# Substitutions in a minibinder against an Anabaena HEAT repeat protein

The target was a HEAT repeat domain-containing protein from Anabaena variabilis.

Target sequence: GTEAAIPGLLELLKDSESNVRSSAAFALVRIGTEAAIPGLLELLKDSESNVRSSAAFALGNIGTEAAIPGLLELLKDSESNVRSSAAFALVRIGTEAAIPGLLELLKDSESNVRSSAAFALG

Starting minibinder: MSVLERASRYRNPRELMELMEEVPDEYGERIEEMAEGGESVEELKKELREFYRIMMRIWRRFQRALRRQ

This is the structural model for those sequences.
Amino acid sequence: GTEAAIPGLLELLKDSESNVRSSAAFALVRIGTEAAIPGLLELLKDSESNVRSSAAFALGNIGTEAAIPGLLELLKDSESNVRSSAAFALVRIGTEAAIPGLLELLKDSESNVRSSAAFALG
Amino acid sequence: MSVLERASRYRNPRELMELMEEVPDEYGERIEEMAEGGESVEELKKELREFYRIMMRIWRRFQRALRRQ
């Protein structure tokens, strides 16, 4: 069954190619398994921004409160897509802890981040 | 209606966000079926790359919709 596929997907979270790590993170959202959460949390600190964004999206869709500390850090990430993805993930989780960080994003230097923050708070 | 057809028709940022939340269900199930069927790691990666491309297309459309509201 689906349990047989999980170890292979978990290994792909550590693949050398960033697009593969990102895609594996997206695929693991459907499974929603606690087994994926540690690997996804590691990806919030990945060197590649597309991986950090994908991990944030995945963890937000899973809805795990375990992701909140890492996602709060990503609200200050150097890359605008990461800041936007973290904002959406935190709103999806539904934590009041995100509100101060989201309010700061309304003043972000990038217009897409300001729009994302407004959408997230609306 | 397929994911891509919905992506081309949806203009509301909320609808596009909901679509991005649904796409992993469709493609995740496909990936699980391929893995259960014994598909090679290379075949799984090929499908994962297509999945990534689709998610990025929807994400870019969502970002455009946000700029227009």

All structures and all effects of sequence changes were computed predictions, not measurements.

## E21Q

The binder bearing E21Q was predicted to engage the target about as tightly as the starting design did. Glu21, in the binder's second helix, had formed a salt bridge with target Arg92. Gln21 stayed against that arginine and hydrogen-bonded to it, so a neutral polar partner seemed sufficient. The substitution was not kept.

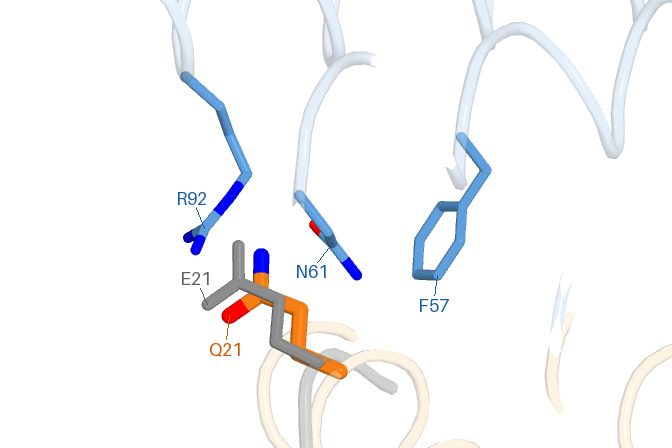
E21Q near target Phe57, Asn61 and Arg92, with the old side chain gray, the new one orange and target residues blue. Dashes in these pictures mark polar contacts in a single prediction; the text counts only contacts that most of the models share.

## E29V

The modelled grip of the E29V variant neither tightened nor loosened appreciably. Glu29, also in the second helix, had rested against target Arg30 without forming a salt bridge, and valine preserved that contact. The negative charge apparently contributed little, and the starting sequence remained the working design.

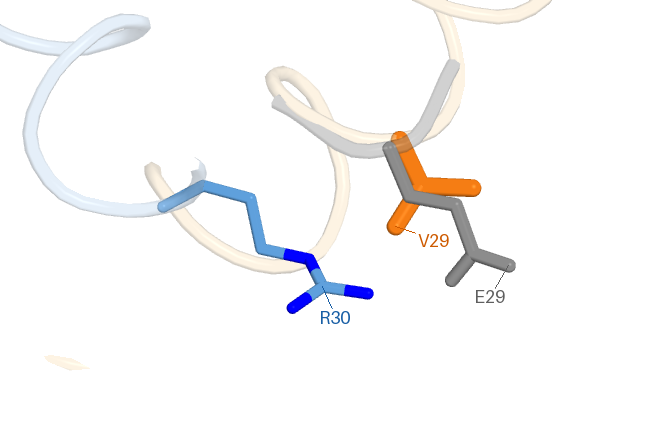
E29V beside target Arg30.

## L66Q

For predicted binding, L66Q was strongly detrimental. Leu66, near the end of the binder's third helix, had lain against target Ser115, Ser116 and Phe119. With glutamine, the binder could not be placed reliably on the target. A polar amide was probably a poor replacement for a hydrocarbon side chain covering an aromatic ring. Leu66 stayed.

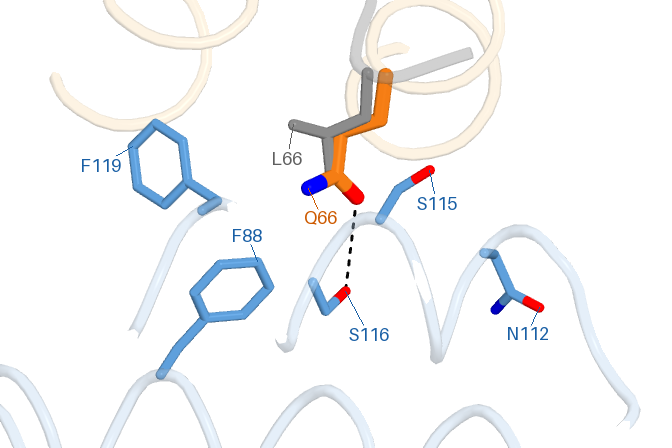
L66Q among target Phe88, Asn112, Ser115, Ser116 and Phe119.

## D25W

With D25W, the binder was expected to bind the target more readily. Asp25, in the second helix, had only grazed target Arg30, whereas tryptophan settled against it. A broad indole ring can cover an arginine's aliphatic stem or stack with its charged head, either of which might explain the gain. This variant became the working design.

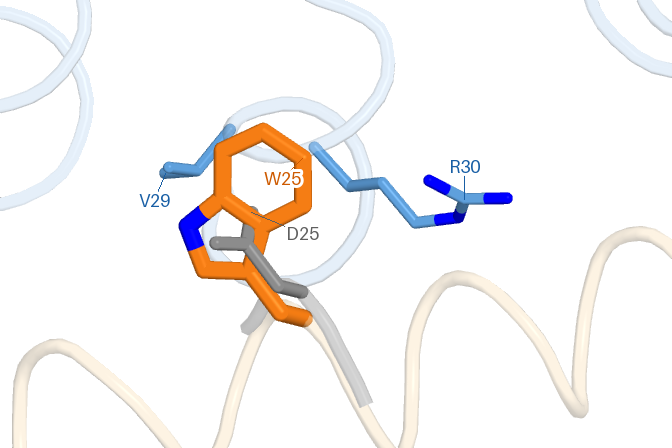
D25W beside target Val29 and Arg30.

## R67E

R67E was evaluated next, and the computed effect on binding was neutral. Arg67, at the end of the third helix, had made no consistent contact with the target, and glutamate merely brushed target Ser111, Asn112 and Ser115. The position seemed too peripheral for a charge reversal to matter. Arg67 was retained.

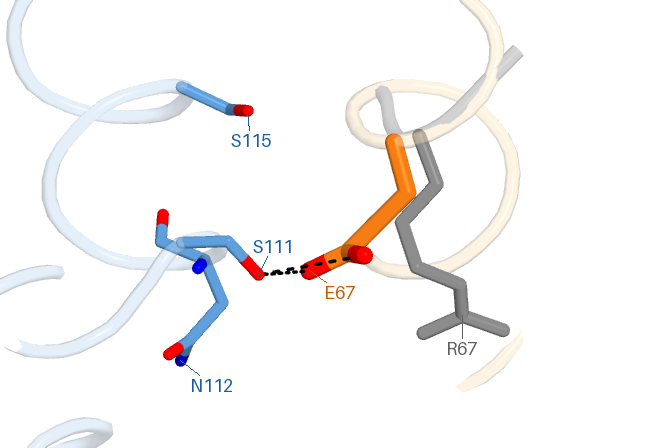
R67E near target Ser111, Asn112 and Ser115.

## M17E

With M17E, predicted binding got worse. Met17, in the second helix, had touched both Phe88 and Phe119 of the target. Glutamate still reached Phe119 and gained a salt bridge to target Arg92, but it let go of Phe88. The new ion pair apparently could not make up for lost nonpolar cover on the rings, and Met17 stayed.

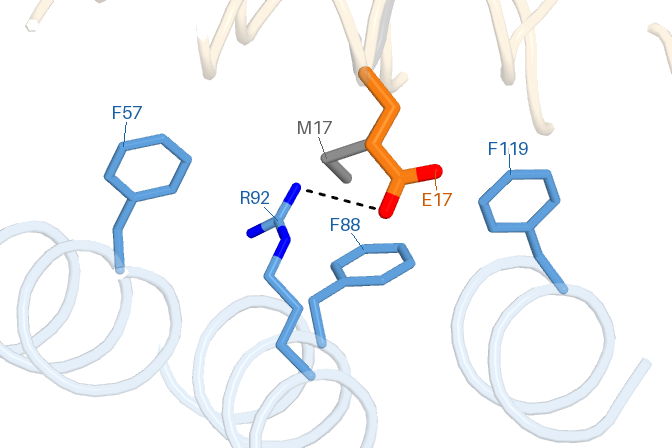
M17E among target Phe57, Phe88, Arg92 and Phe119.

## A35R

The binder bearing A35R was predicted to engage the target less tightly than the working design did. Ala35, in the second helix, had sat against target Ala5. Arginine only skimmed target Ile6, Leu9 and Ile31, and binder Glu36 lost its contact with target Gly1. A charged group probably suited this nonpolar patch poorly. The variant was dropped.

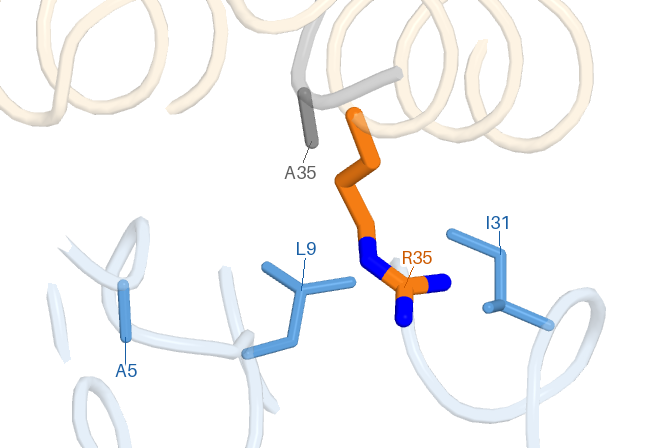
A35R near target Ala5, Leu9 and Ile31.

## E29K+F51M

The modelled grip of the E29K+F51M variant tightened. Lys29 lay against target Arg30, as glutamate had. In the third helix, Met51 kept phenylalanine's contacts with target Phe26 and Ala27 and added Ser23. Elsewhere, binder Trp59 gained a hydrogen bond to target Asn81, while binder Glu21 retained only its salt bridge to target Arg92 and binder Glu36 lost its hydrogen bond to the backbone of target Thr2.

Flexible methionine may have fitted the surface better than a rigid ring, but neither substitution was tested alone, so the credit could not be assigned. Both entered the working design.

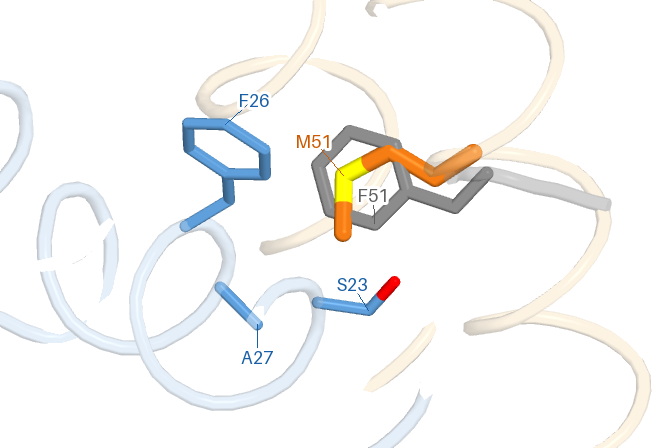
F51M against target Ser23, Phe26 and Ala27.

## E32A

For predicted binding, E32A was detrimental. Glu32, in the second helix, had touched target Thr2 and Ile31 and formed a salt bridge with target Arg30. Alanine reached only Thr2, and binder Lys29 also parted from Arg30. Both the length and the charge of glutamate plausibly helped secure this end of the interface, and Glu32 was kept.

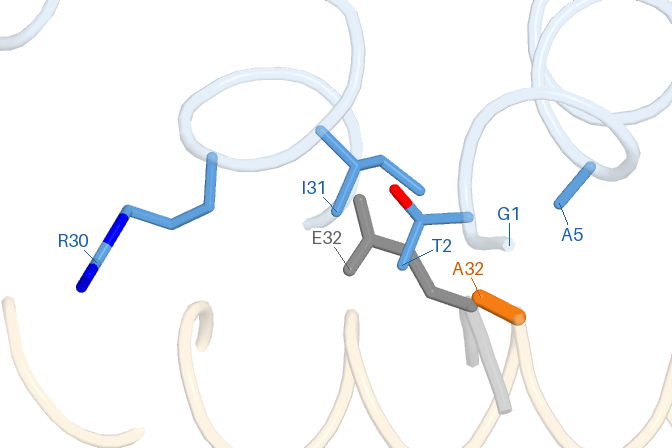
E32A among target Gly1, Thr2, Ala5, Arg30 and Ile31.

## E21L+R49W

Carrying E21L+R49W, the binder was expected to bind less readily. Leu21 traded the salt bridge with target Arg92 for nonpolar contact with that residue and target Phe57. In the third helix, Trp49 gave up arginine's salt bridge to target Glu17 and scarcely reached target Asn19 and Ser23. Binder Leu48 picked up target Leu9, while binder Pro24 lost target Phe26. The missing ion pairs may have outweighed the new contacts, though the two effects could not be separated. Neither substitution was kept.

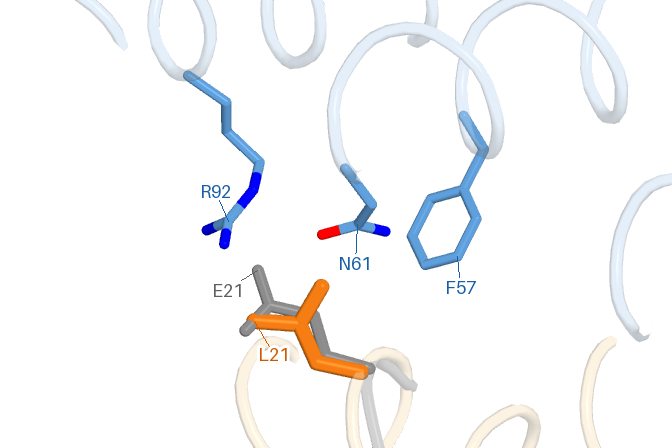
E21L near target Phe57, Asn61 and Arg92.

## Y52R

Y52R was evaluated, and the prediction for binding was strongly unfavorable. Tyr52, in the third helix, had rested on target Asn19 and Ser22 and hydrogen-bonded to target Asn50. Arginine held only Asn19, and binder Ala35 slipped off target Ala5. This polar site seemed to suit a flat ring with a fixed hydroxyl much better than a flexible cation. Tyr52 remained.

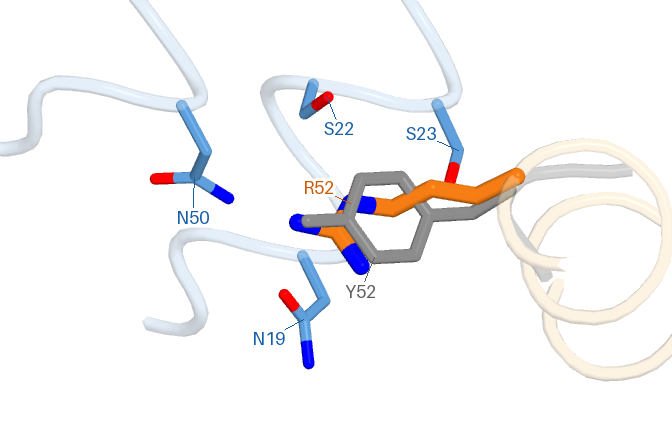
Y52R among target Asn19, Ser22, Ser23 and Asn50.

## R67Q

When it came to R67Q, predicted binding stayed about where it was. In the current working design, binder Arg67 hydrogen-bonded to target Asn112, and glutamine bonded to target Ser111 instead. Together with R67E, this even exchange suggested a position tolerant of different polar side chains. The working design was unchanged.

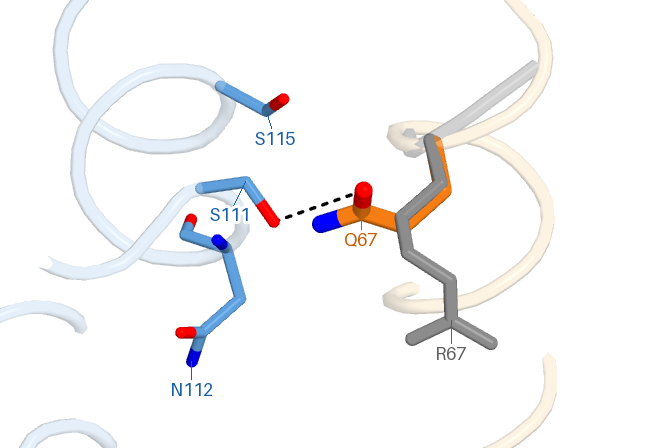
R67Q near target Ser111, Asn112 and Ser115.

## K45E

The binder bearing K45E was predicted to engage the target far less tightly than the working design did. Lys45, in the third helix, had lain along target Leu12 and Val20 and formed a salt bridge with target Asp15. With glutamate, no dependable bound arrangement emerged. The shorter, acidic side chain probably turned attraction into repulsion at a loop carrying target Asp15 and Glu17. Lys45 stayed.

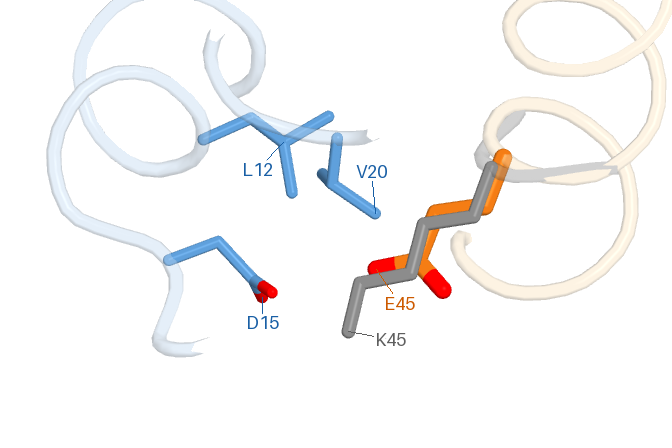
K45E near target Leu12, Asp15 and Val20.

## M51K

The modelled grip of the M51K variant loosened. Binder Met51 had covered target Ser23, Phe26 and Ala27, while lysine made only glancing contact with Ser23. New contacts from binder Glu21 to target Arg92 and from binder Pro24 to target Val29 did not compensate. This largely nonpolar site had accepted phenylalanine and methionine but apparently disfavored a charged tip. Met51 was retained.

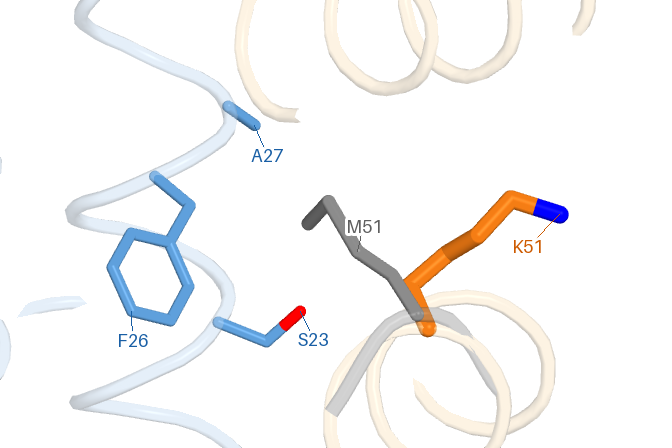
M51K near target Ser23, Phe26 and Ala27.

## Q63S

For predicted binding, Q63S was essentially neutral. Gln63, in the third helix, had been only marginally in reach of target Asn112 and Ser116, and serine made no lasting contact. Binder Trp59 also lost its hydrogen bond to target Asn81, which suggested that this bond was dispensable. The substitution was not carried forward.

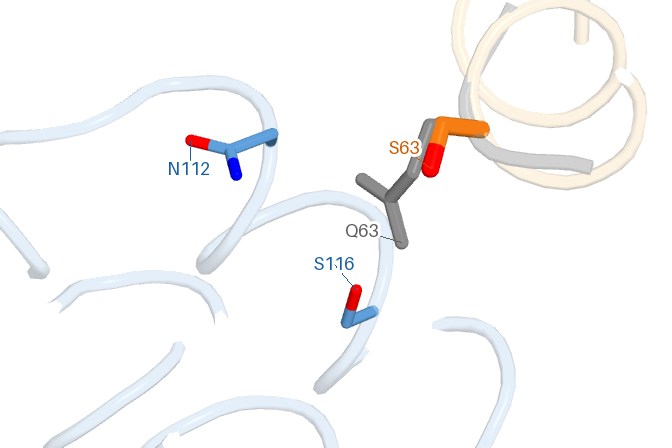
Q63S near target Asn112 and Ser116.

## L48I

With L48I, the binder was expected to bind much less readily. Leu48, in the third helix, had nestled against target Ser23 and shared a backbone hydrogen bond with it. Isoleucine touched Ser23 and target Ala27 but lacked that bond. Binder Ile31 lost target Leu9, binder Lys45 lost target Val20, and binder Pro24 moved from target Phe26 to Val29, while binder Tyr52 gained Phe26. Isoleucine branches closer to the backbone than leucine, which may have disturbed the seating of both helices. Leu48 was kept.

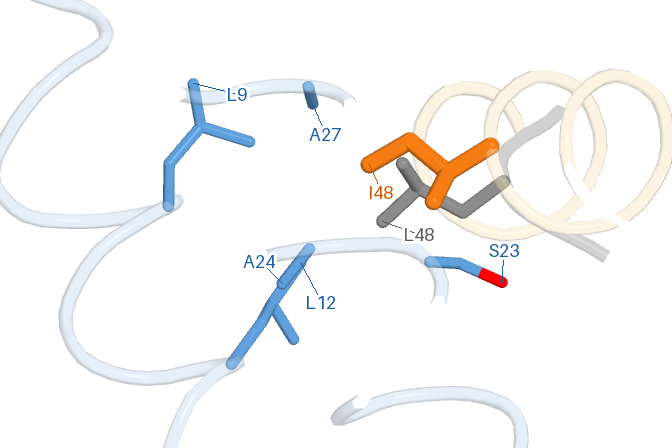
L48I among target Leu9, Leu12, Ser23, Ala24 and Ala27.

## F62V

On evaluation, F62V was computed to be unfavorable for binding. Phe62, in the third helix, had met target Phe88 and Phe119, and valine seemed too short to hold either. Binder Pro13 also lost Phe119, binder Lys45 lost target Val20, and binder Trp59 lost its hydrogen bond to target Asn81. Scattered new contacts with target Leu9, Asn81 and Ser85 did not offset these losses, and Phe62 stayed.

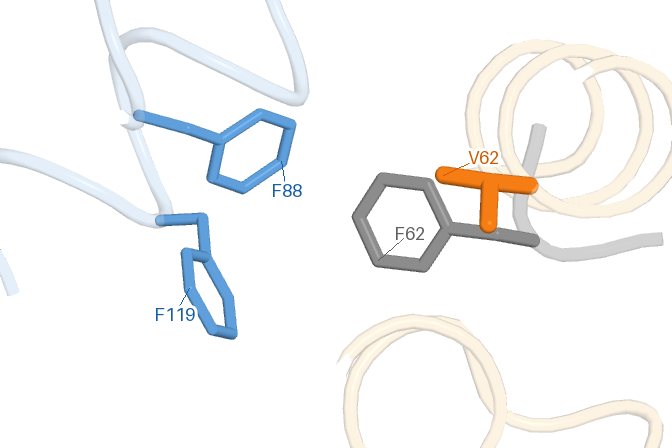
F62V beside target Phe88 and Phe119.

## A35M

With A35M, predicted binding remained much as before. Methionine preserved the contact of binder Ala35 with target Ala5 and extended to target Gly8, without evident benefit. Since this long side chain was tolerated, the earlier cost of arginine probably reflected its charge more than its length. Ala35 was left in place.

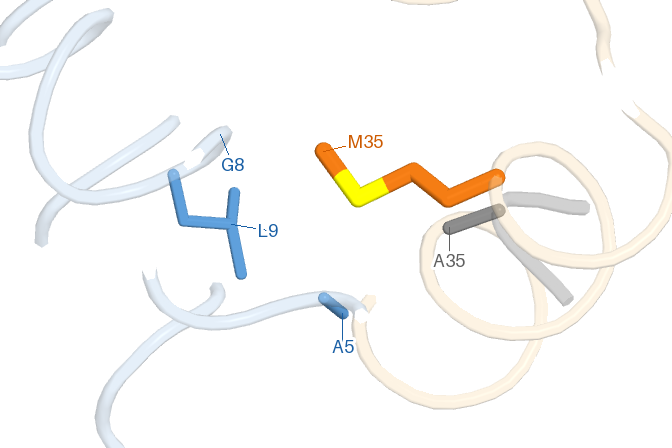
A35M near target Ala5, Gly8 and Leu9.

## P24M

The binder bearing P24M was predicted to engage the target more tightly than the working design did. Pro24, in the second helix, had touched only target Phe26, whereas methionine also reached target Phe57 and Asn61. Binder Glu36 regained its hydrogen bond to the backbone of target Thr2, although binder Ala35 lost target Ala5. Spanning two aromatic rings plausibly explained the gain, and removing a proline may also have steadied the helix. The substitution was adopted.

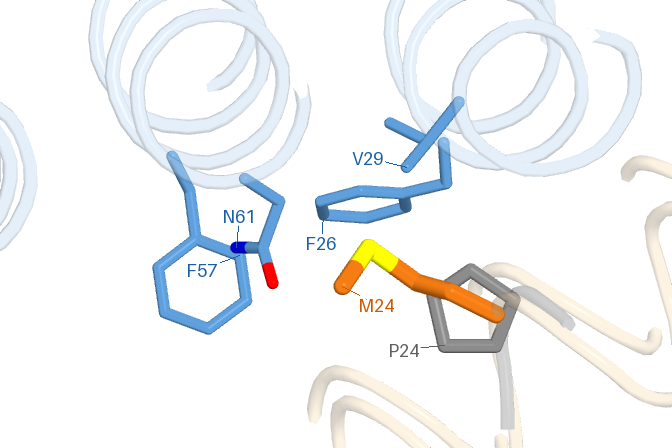
P24M among target Phe26, Val29, Phe57 and Asn61.

## The final design and the target's preferences

The best design carried P24M+D25W+E29K+F51M. It was predicted to bind far better than the starting design, with a confidently modelled interface.

Final sequence: MSVLERASRYRNPRELMELMEEVMWEYGKRIEEMAEGGESVEELKKELREMYRIMMRIWRRFQRALRRQ

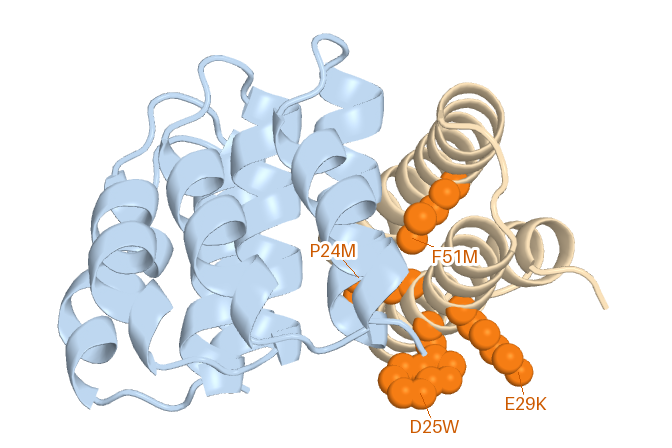
The final complex, with the target pale blue, the binder pale orange and side chains that differ from the start as orange spheres.

The predictions favored broad nonpolar cover over the target's Phe26, Phe57, Phe88 and Phe119. Methionines at binder positions 17, 24 and 51, a ring at 62 and leucine at 66 suited these residues. Binder Pro13, Met20, Met55, Met56 and Trp59 also touched them but were never varied. Around target Ser23, the predictions favored the precise shape of binder Leu48, together with the ring and hydroxyl of binder Tyr52.

At the charged sites, the models preferred binder Lys45 facing target Asp15 and Glu17, and binder Glu32 and Trp25 against target Arg30. Binder Arg49 also paired with Glu17, though its value was not isolated. Binder positions 29, 63 and 67 appeared permissive, 21 accepted glutamate or glutamine, and 35 accepted alanine or methionine.

The predictions argued most strongly against an acid at binder position 45, isoleucine at 48, arginine at 52 and a polar amide at 66. They also disfavored shortening 32 or 62, and placing charge at 17, 35 or 51, even where it created a new salt bridge.